# Design review: a minibinder for an RNase H type-1 domain

The target is an RNase H type-1 domain-containing protein from Araneoidea.

Target sequence: MLYLSTLYLYGISTSLPFTNSEITSNKKVTLHGFSDASEAAYACVVYAVHRNRETTKVAMLGGKSKVAPLKPICIPRLELNGALLLARFFVTLCNCLKGHVINIYAWTDSQVVLSWLSSPPRNWKPFVANRTSEILDIIHCKQ

Starting binder sequence: EGYSIKFKRDGDILAIAFYDPDGNFLEIVLDLDKVEAKIVKASDPLKDIRAKLYKNKDGEPELDFWRQ

Computed backbone of the complex, before any changes:
């Protein structure tokens, strides 16, 4: 979780500015999502940061988890599965929160996952390519 | 930073714990044989979280938890 936000921040931060001027309320909602994995499972959790004029509140919205497959896969691939689970959960949450200005930050402590996301998916074998392609489509869709 | 997810598994029992920088926590225990989830620990701000374990359309156990 120590060096996580740069790629996702670039992709997500462009989703903000679109609706500010037409709505009578300027309530901003920021989502911070975290994903992680172990040999047993991968999971994500999303927290909402809600700003009023002088207060900032952080609240857990929820999350998802899946059990790791019976045939072990390496930890970085499990971490990638976690990142995809988080991306899909963001889509669900953004659909539920339409009508609000949403800023999204996704966090992983996996440098391997960040490296995979920094290159075009066509550069990777199918497991990584398919998953990174979907994650990036979701991020670009939110721009 | 300050946020973490911890996993522990013993057979068909999987525990997942979530921590934040303010010391809030949520621990969910999954019974994979019974396909059941139970929140076993929750700090006060998280007492309204609910959890459900189910088999998804691919037949895989999947946990959802959400604020009610």
């Amino acid at each position: 979780m120590l060096y996580l936000s740069t790629l996702y921040l670039y992709g997500i931060s462009t989703s903000l500015p679109f609706t500010n001027s037409e709505i009578t309320s300027n309530k901003k909602v920021t989502l911070h999502g975290f994903s992680d994995a172990s040999e047993a499972a991968y999971a994500c959790v999303v927290y909402a940061v809600h700003r009023n004029r002088e207060t900032t509140k952080v609240a857990m919205l929820g999350g998802k988890s899946k059990v790791a497959p019976l045939k072990p896969i390496c930890i970085p691939r499990l971490e990638l599965n976690g990142a995809l689970l988080l991306a899909r959960f963001f889509v669900t949450l953004c659909n539920c929160l339409k009508g609000h200005v949403i800023n999204i930050y996704a966090w992983t402590d996996s440098q391997v996952v960040l490296s995979w996301l920094s290159s075009p998916p066509r550069n990777w074998k199918p497991f990584v390519a398919n998953r990174t392609s979907e994650i990036l489509d979701i991020i670009h869709c939110k721009q | 930073e300050g946020y973490s997810i911890k996993f522990k598994r013993d057979g068909d029992i999987l525990a997942i714990a979530f921590y934040d920088p303010d010391g809030n926590f949520l621990e969910i225990v999954l019974d994979l044989d019974k396909v059941e989830a139970k929140i076993v620990k929750a700090s006060d701000p998280l007492k309204d979280i609910r959890a459900k374990l189910y088999k998804n359309k691919d037949g895989e156990p999947e946990l959802d938890f959400w604020r009610q």

All structures and effects on binding described here are computed, not measured.

## The strand pairing and its flanks

Round 1 applies Y3F+L26F+R67Q to the starting design, the first template, and is predicted to weaken binding. The binder's Phe3 still lies against target Phe34 and Tyr47, and its Phe26 against target Met60. On binder strand 6, Gln67 keeps the backbone pairing with target Leu61 but trades arginine's hydrogen bond to the Met60 backbone for simple packing. Binder Ile5 and Leu46 also lose touch with target Val45 and Met60, respectively. Any of these losses could contribute, and the template stays unchanged.

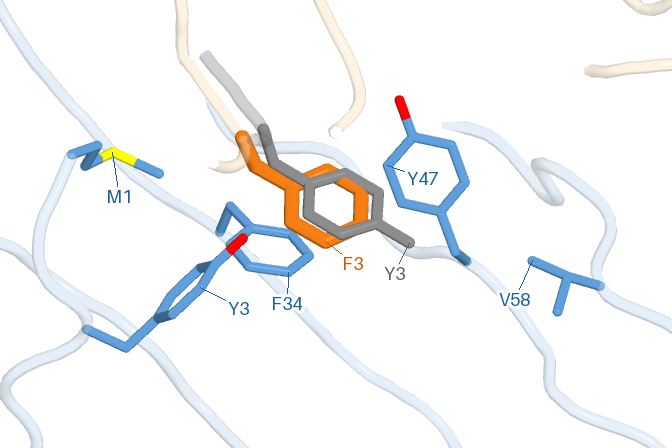
Y3F, with the old side chain in gray, the new one in orange, and target residues including Phe34 and Tyr47 in blue. Only one of the repeated predictions is pictured each time, with dashes for its possible hydrogen bonds; only those that persist from model to model count as bonds in the text.

In round 2, F18Y+E62D+D64Y is strongly disfavored by the calculation. Binder Glu62 and Asp64 both form salt bridges with target Lys64 in the template. Now the shorter Asp62 pairs with target Lys66, which loses its bridge to binder Glu60, while Tyr64 rests against target Lys64 and Phe89. Leaving Lys64 without an acidic partner is a plausible cost, as is bringing the hydroxyl of binder Tyr18 near the nonpolar target Val45.

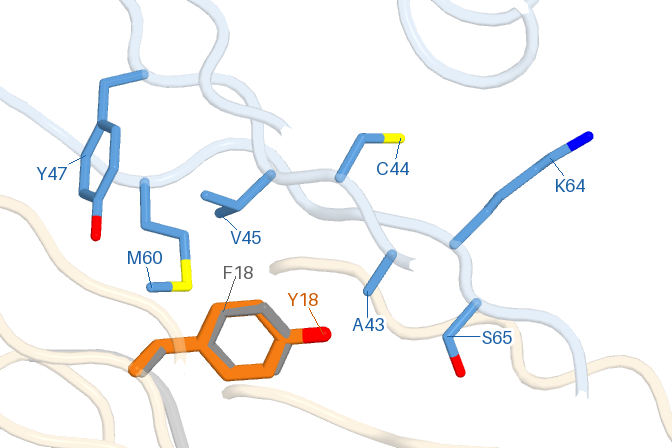
F18Y beside target Ala43, Val45, Tyr47 and Met60.

L14F+L63F, in round 3, underperforms by a wide margin in silico. In the template, Leu14 on strand 2 touches target Ala41, and Leu63 both lies against target Ser65 and pairs with its backbone. The variant cannot be placed reliably on the target, so the idea that the rings are too bulky remains a guess.

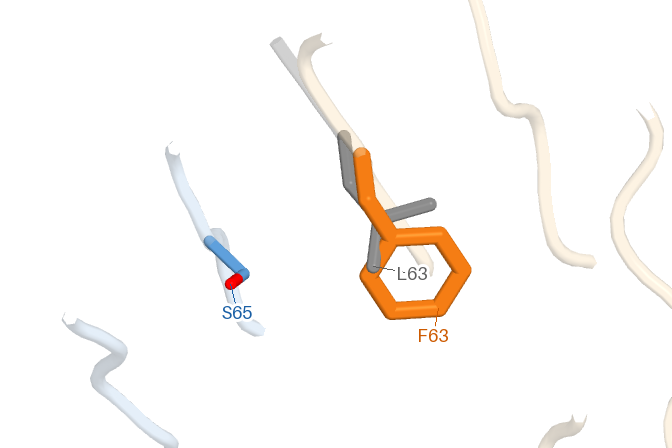
L63F next to target Ser65.

## The N-terminal loop and strand 6

Round 4 introduces Y3R+F65V, which is predicted to strengthen binding. Binder position 3 exchanges aromatic packing with target Phe34 and Tyr47 for salt bridges to target Asp36 and Asp109. The smaller binder Val65 stays over target Gly62 and Gly63 and keeps its backbone bond to Gly63, but no longer reaches Val45 or Met60.

Elsewhere, binder Ser4 meets target Phe34, binder Ile5 adds target Cys44, and the backbone of binder Tyr19 bonds to target Tyr47, while binder Leu26 eases off Met60. The new contacts may outweigh the lost hydrophobic packing, though neither mutation is tested alone. Both enter the template.

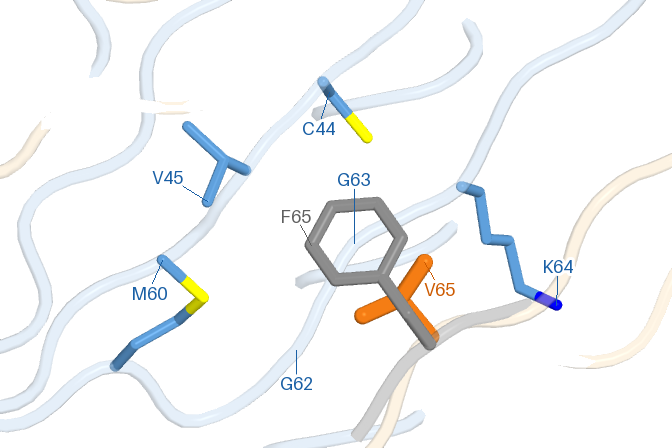
F65V with target Val45, Met60, Gly62 and Gly63.

With I16L+E60D+D64Q, the round 5 design is much less likely to bind, by the model. Binder position 16 only grazes target Ser65 with either side chain. Shortening binder Glu60 to aspartate breaks its salt bridge to target Lys66, and the neutral Gln64 gives up the bridge to target Lys64. As in round 2, the result suggests that these lysines need acids within reach.

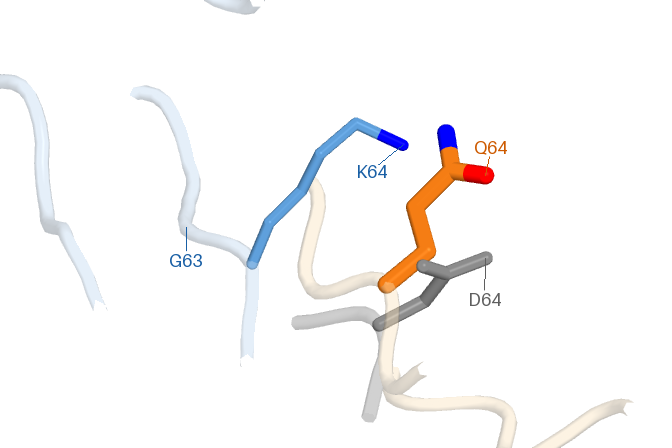
D64Q near target Gly63 and Lys64.

The calculation heavily disfavors E1F+L63P in round 6. No dependable complex emerges. Binder Glu1 has no stable contact to lose, whereas Leu63 pairs with the backbone of target Ser65. Proline lacks an amide hydrogen and fits poorly within a β-strand, so it may disrupt that pairing.

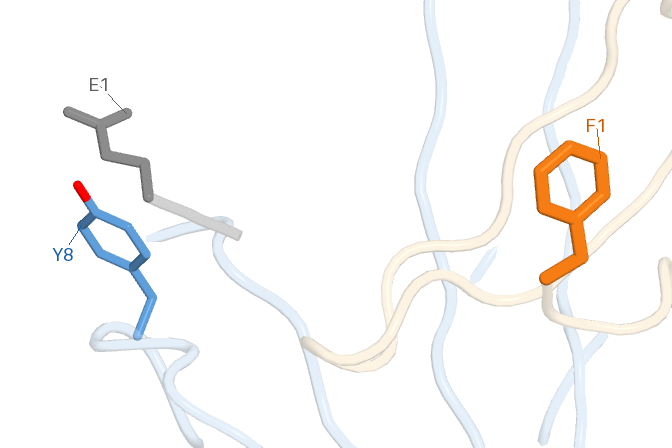
E1F near target Tyr8, with the variant laid onto the template's pose.

## Strands 1 and 2

Round 7, I5L+I16D, is predicted to weaken binding greatly. In the template, Ile5 on strand 1 covers target Ser35, Asp36, Ala43, Cys44 and Val45, while Ile16 on strand 2 just brushes target Ser65. The variant's placement is uncertain. Losing β-branched side chains could unsettle the binder's sheet, and aspartate may put a charge in a sheltered spot, but these effects cannot be separated.

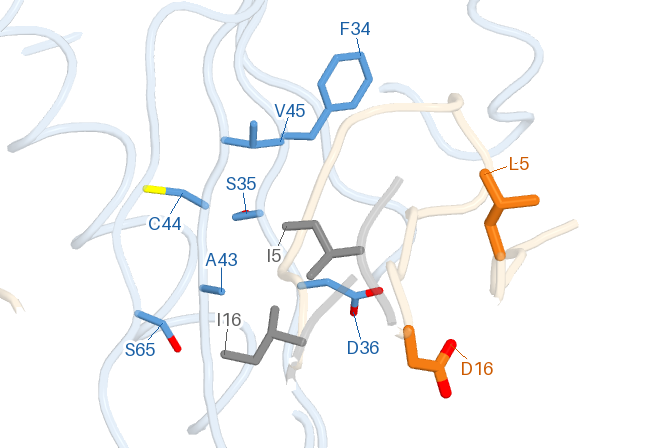
I5L+I16D superposed on the template's pose, with target Ser35, Ala43, Val45 and Ser65.

## Along strand 6 and the peripheral contacts

P61N+E62Y underperforms in silico in round 8. Unlike proline, binder Asn61 has an amide hydrogen, and it adds a backbone bond with target Val67 while staying in contact with it. Binder Tyr62 lies along target Lys66 but cannot keep glutamate's salt bridge to Lys64, and binder Val65 slips off target Gly62. The extended pairing apparently does not make up for the other changes.

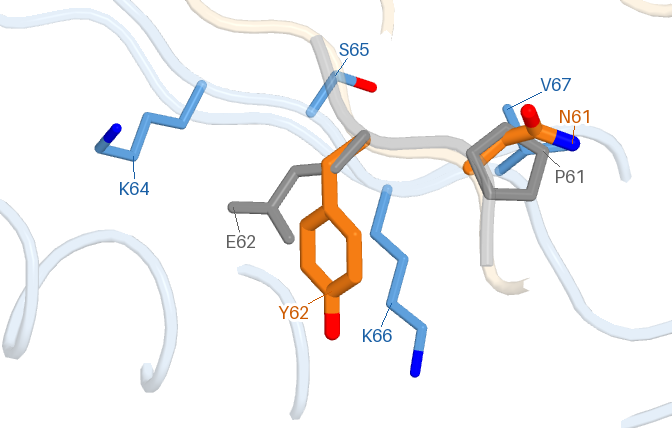
P61N+E62Y opposite target Lys64, Ser65, Lys66 and Val67.

Round 9 tests P21I+N56M, and the model finds it far less likely to bind. The template's Pro21, in a loop, rests on target Val58, and its Asn56, on strand 5, skims target Lys66. Proline may help shape that loop, but with no trustworthy bound structure, contacts do not explain the size of the drop.

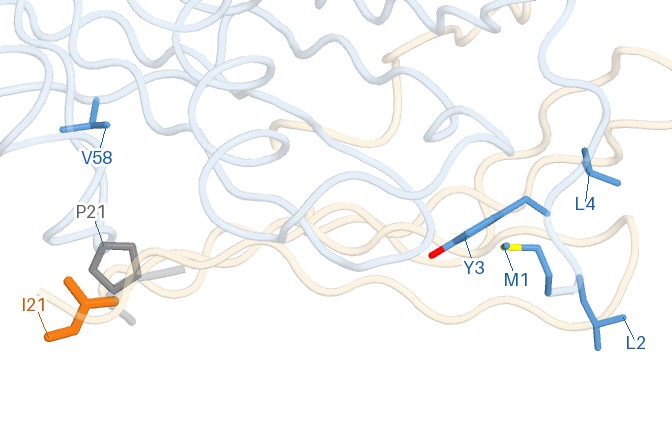
P21I with target Val58 and the target's N-terminal residues Met1 to Leu4.

In round 10, L26F+P61A is predicted to weaken binding sharply. Binder Ala61 gains the same backbone bond to target Val67 as Asn61, binder Phe26 makes fuller contact with target Met60, and binder Phe18 reaches target Ala43. However, binder Arg67 loses its backbone pairing with target Leu61, and binder Val65 and Leu46 part from target Gly62 and Met60, respectively. Strand 6 seems to fasten at one end while loosening at the other.

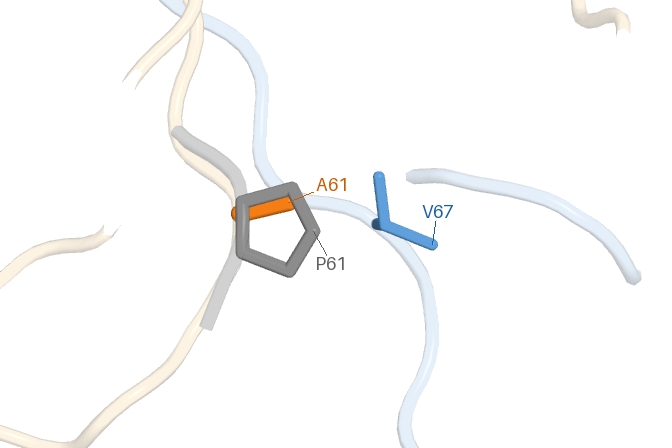
P61A beside target Val67.

L63Q+R67V falls far short of the template in silico in round 11. Both positions belong to the strand pairing: binder Leu63 bonds with target Ser65, and binder Arg67 with the backbones of target Met60 and Leu61. The model settles on no clear binding mode. Valine has no side-chain donor to replace arginine's, and glutamine removes a nonpolar surface, so either could be responsible.

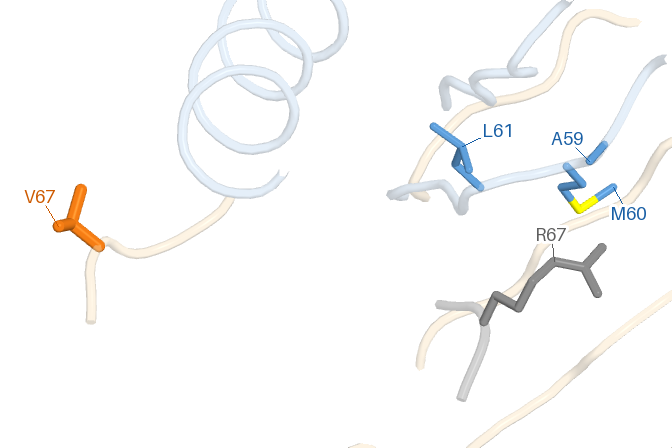
R67V overlaid on the template's pose, near target Ala59, Met60 and Leu61.

## The patch around target Ala37 and the Ser65 site

Round 12 combines G2L+F7N+D64Q and is strongly disfavored by the calculation. The template's Phe7 spreads across target Asp36, Ala37, Ser38, Ala41, Tyr42 and Ala43, a surface rich in small side chains that a short, polar asparagine is unlikely to cover. D64Q again removes a charge partner for target Lys64, while binder Gly2 has no lasting contact. The variant is not docked reliably, so this reading rests on the old contacts.

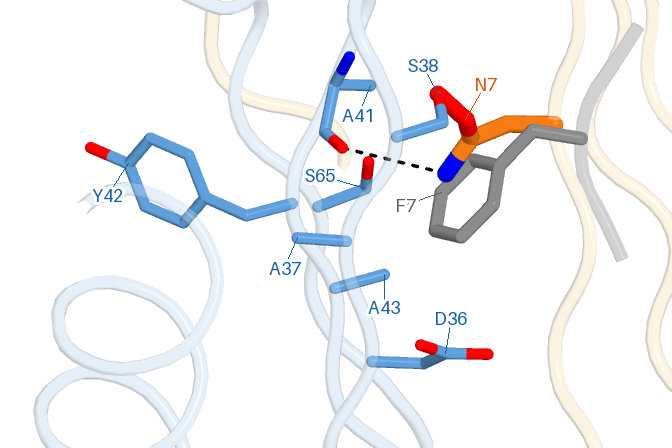
F7N among target Asp36, Ala37, Ser38, Ala41, Tyr42 and Ala43.

For D22N+L63I, round 13 predicts much weaker binding. Binder Ile63 retains both the backbone bond and the packing with target Ser65, and binder Asn22 comes lightly against target Val58, where aspartate had no steady contact. These small differences do not account for the result.

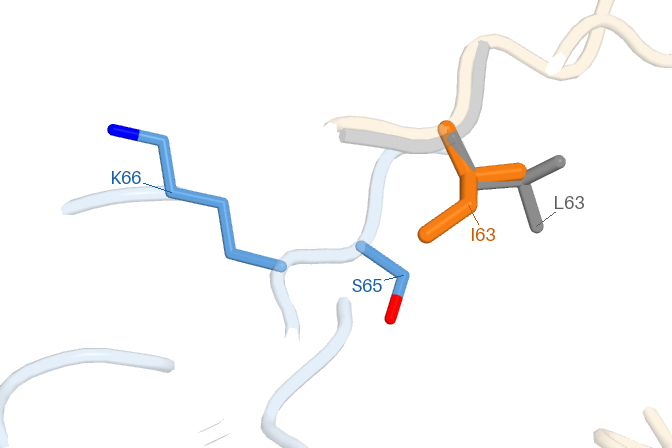
L63I alongside target Ser65 and Lys66.

## The surface around target Val45, Tyr47 and Met60

R3K+D20W, in round 14, is far less likely to bind, by the model. Binder Lys3 preserves the salt bridges to target Asp36 and Asp109. On binder strand 2, Trp20 extends aspartate's contact with target Tyr47 to Val45 and Met60. Binder Val65 shifts from target Gly62 toward Met60, and binder Arg67 reaches target Pro17. Meanwhile, the hydrogen bonds from binder Tyr19 to target Tyr47 and from Arg67 to the Met60 backbone disappear. The large indole may gain its packing by displacing its neighbors.

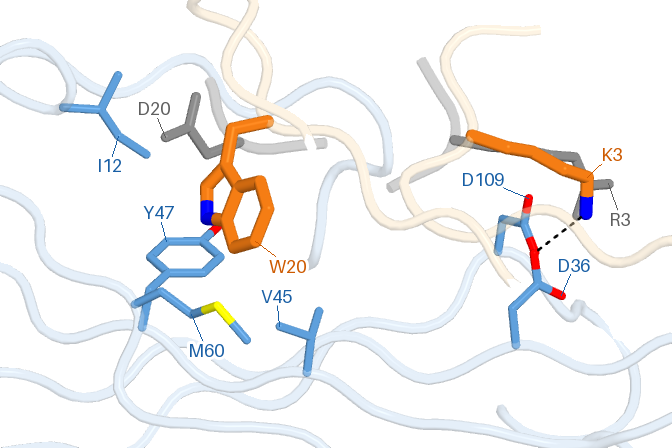
R3K+D20W with target Asp36, Asp109, Val45, Tyr47 and Met60.

Round 15 brings G2S+P61F+V65F, which outperforms the template in silico. The restored binder Phe65 again reaches past target Gly62 and Gly63 to Val45 and Met60, the glycines presumably leaving room for its ring. Binder Leu26 returns to Met60 as well. Binder Phe61 lies against target Val67 and adds a backbone bond with it, and binder Ser2 lightly touches target Phe34.

Binder Glu62 switches its salt bridge from target Lys64 to Lys66, while binder Arg3 loses target Asp109 and binder Ser4 leaves Phe34. Asn61 and Ala61 make the same Val67 bond in disfavored designs, so that bond alone does not ensure a gain. All three mutations are carried forward.

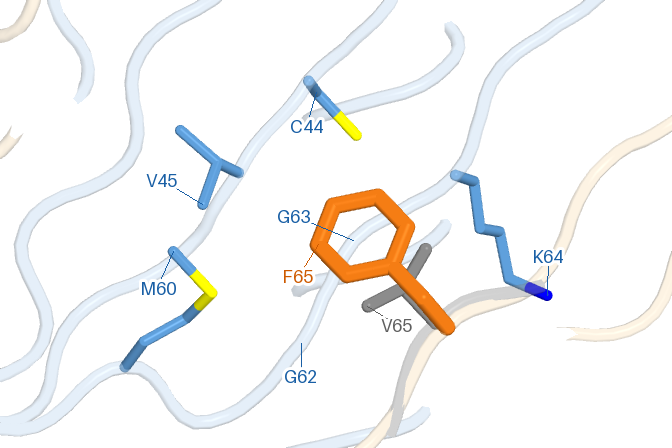
V65F facing target Val45, Met60, Gly62 and Gly63.

The calculation favors E1Q+R3Y in round 16. In this template Arg3 no longer holds any target residue steadily, and tyrosine recovers the original packing with target Phe34 and Tyr47. Binder Gln1 gives up only glutamate's faint contact with target Met1 and Phe34. The aromatic packing is a plausible source of the gain, though removing a negative charge may also matter. This design becomes the template.

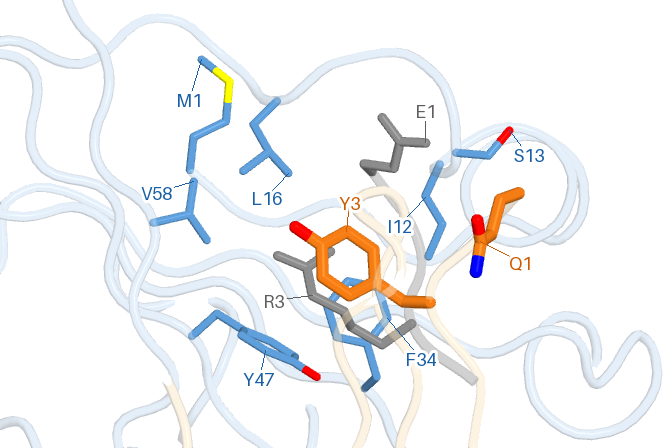
E1Q+R3Y near target Met1, Phe34 and Tyr47.

In round 17, F18Y+L63E+F65Y is predicted to weaken binding severely. The template's Phe18 and Phe65 both meet target Val45, with Phe65 also covering target Met60, and its Leu63 sits against target Ser65. Each mutation adds polarity to a nonpolar side chain, which could be costly to bury. The variant has no well-defined bound position in which to check this, and the template is kept.

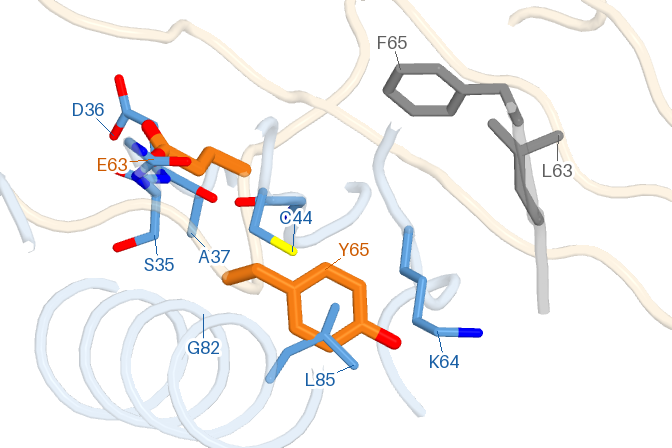
L63E+F65Y in the variant laid onto the template's pose, with target residues including Ala43, Cys44 and Lys64.

## The whole interface

The best design is the round 16 template, predicted to bind far better than the start. Its net mutations are E1Q+G2S+P61F, since positions 3 and 65 have returned to their original residues.

Final binder sequence: QSYSIKFKRDGDILAIAFYDPDGNFLEIVLDLDKVEAKIVKASDPLKDIRAKLYKNKDGEFELDFWRQ

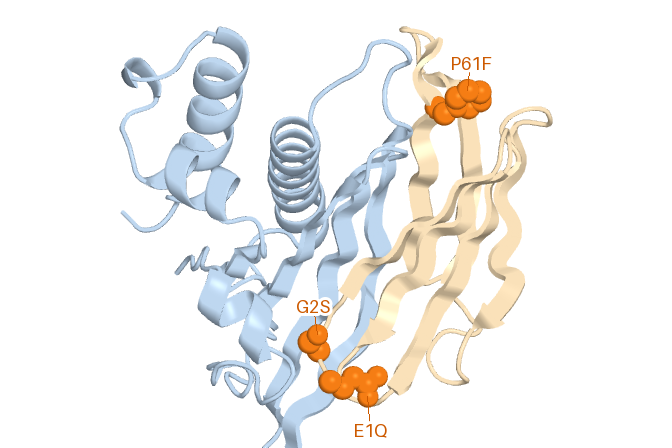
The final complex, with the target in pale blue, the binder in pale orange, and the side chains that differ from the start as orange spheres.

The predictions favor a binder that pairs a strand with the target's sheet, joining the backbones of binder Phe61, Leu63, Phe65 and Arg67 to target Val67, Ser65, Gly63 and Leu61, respectively. Between those positions they favor acids, with binder Glu60 and Glu62 facing target Lys66 and binder Asp64 facing target Lys64. Arginine at binder position 67 adds a hydrogen bond to the target's Met60 backbone.

Beside this strand, the calculation prefers nonpolar and aromatic cover: binder Ile5 and Phe7 on the patch around target Ala43, binder Phe18 and Phe65 on target Val45, and binder Leu26, Leu46, Ile49 and Phe65 around target Met60. Tyrosine at binder position 3 suits target Phe34 and Tyr47, although Arg3 together with Val65 is favored in the starting background.

The predictions argue against removing the binder's charge at position 64, making its Phe7 or Phe18 more polar, or adding bulk at the expense of existing hydrogen bonds. Every design that replaces binder Leu63 is strongly disfavored, even with isoleucine. Because each round changes several residues at once, these preferences for single positions remain inferences.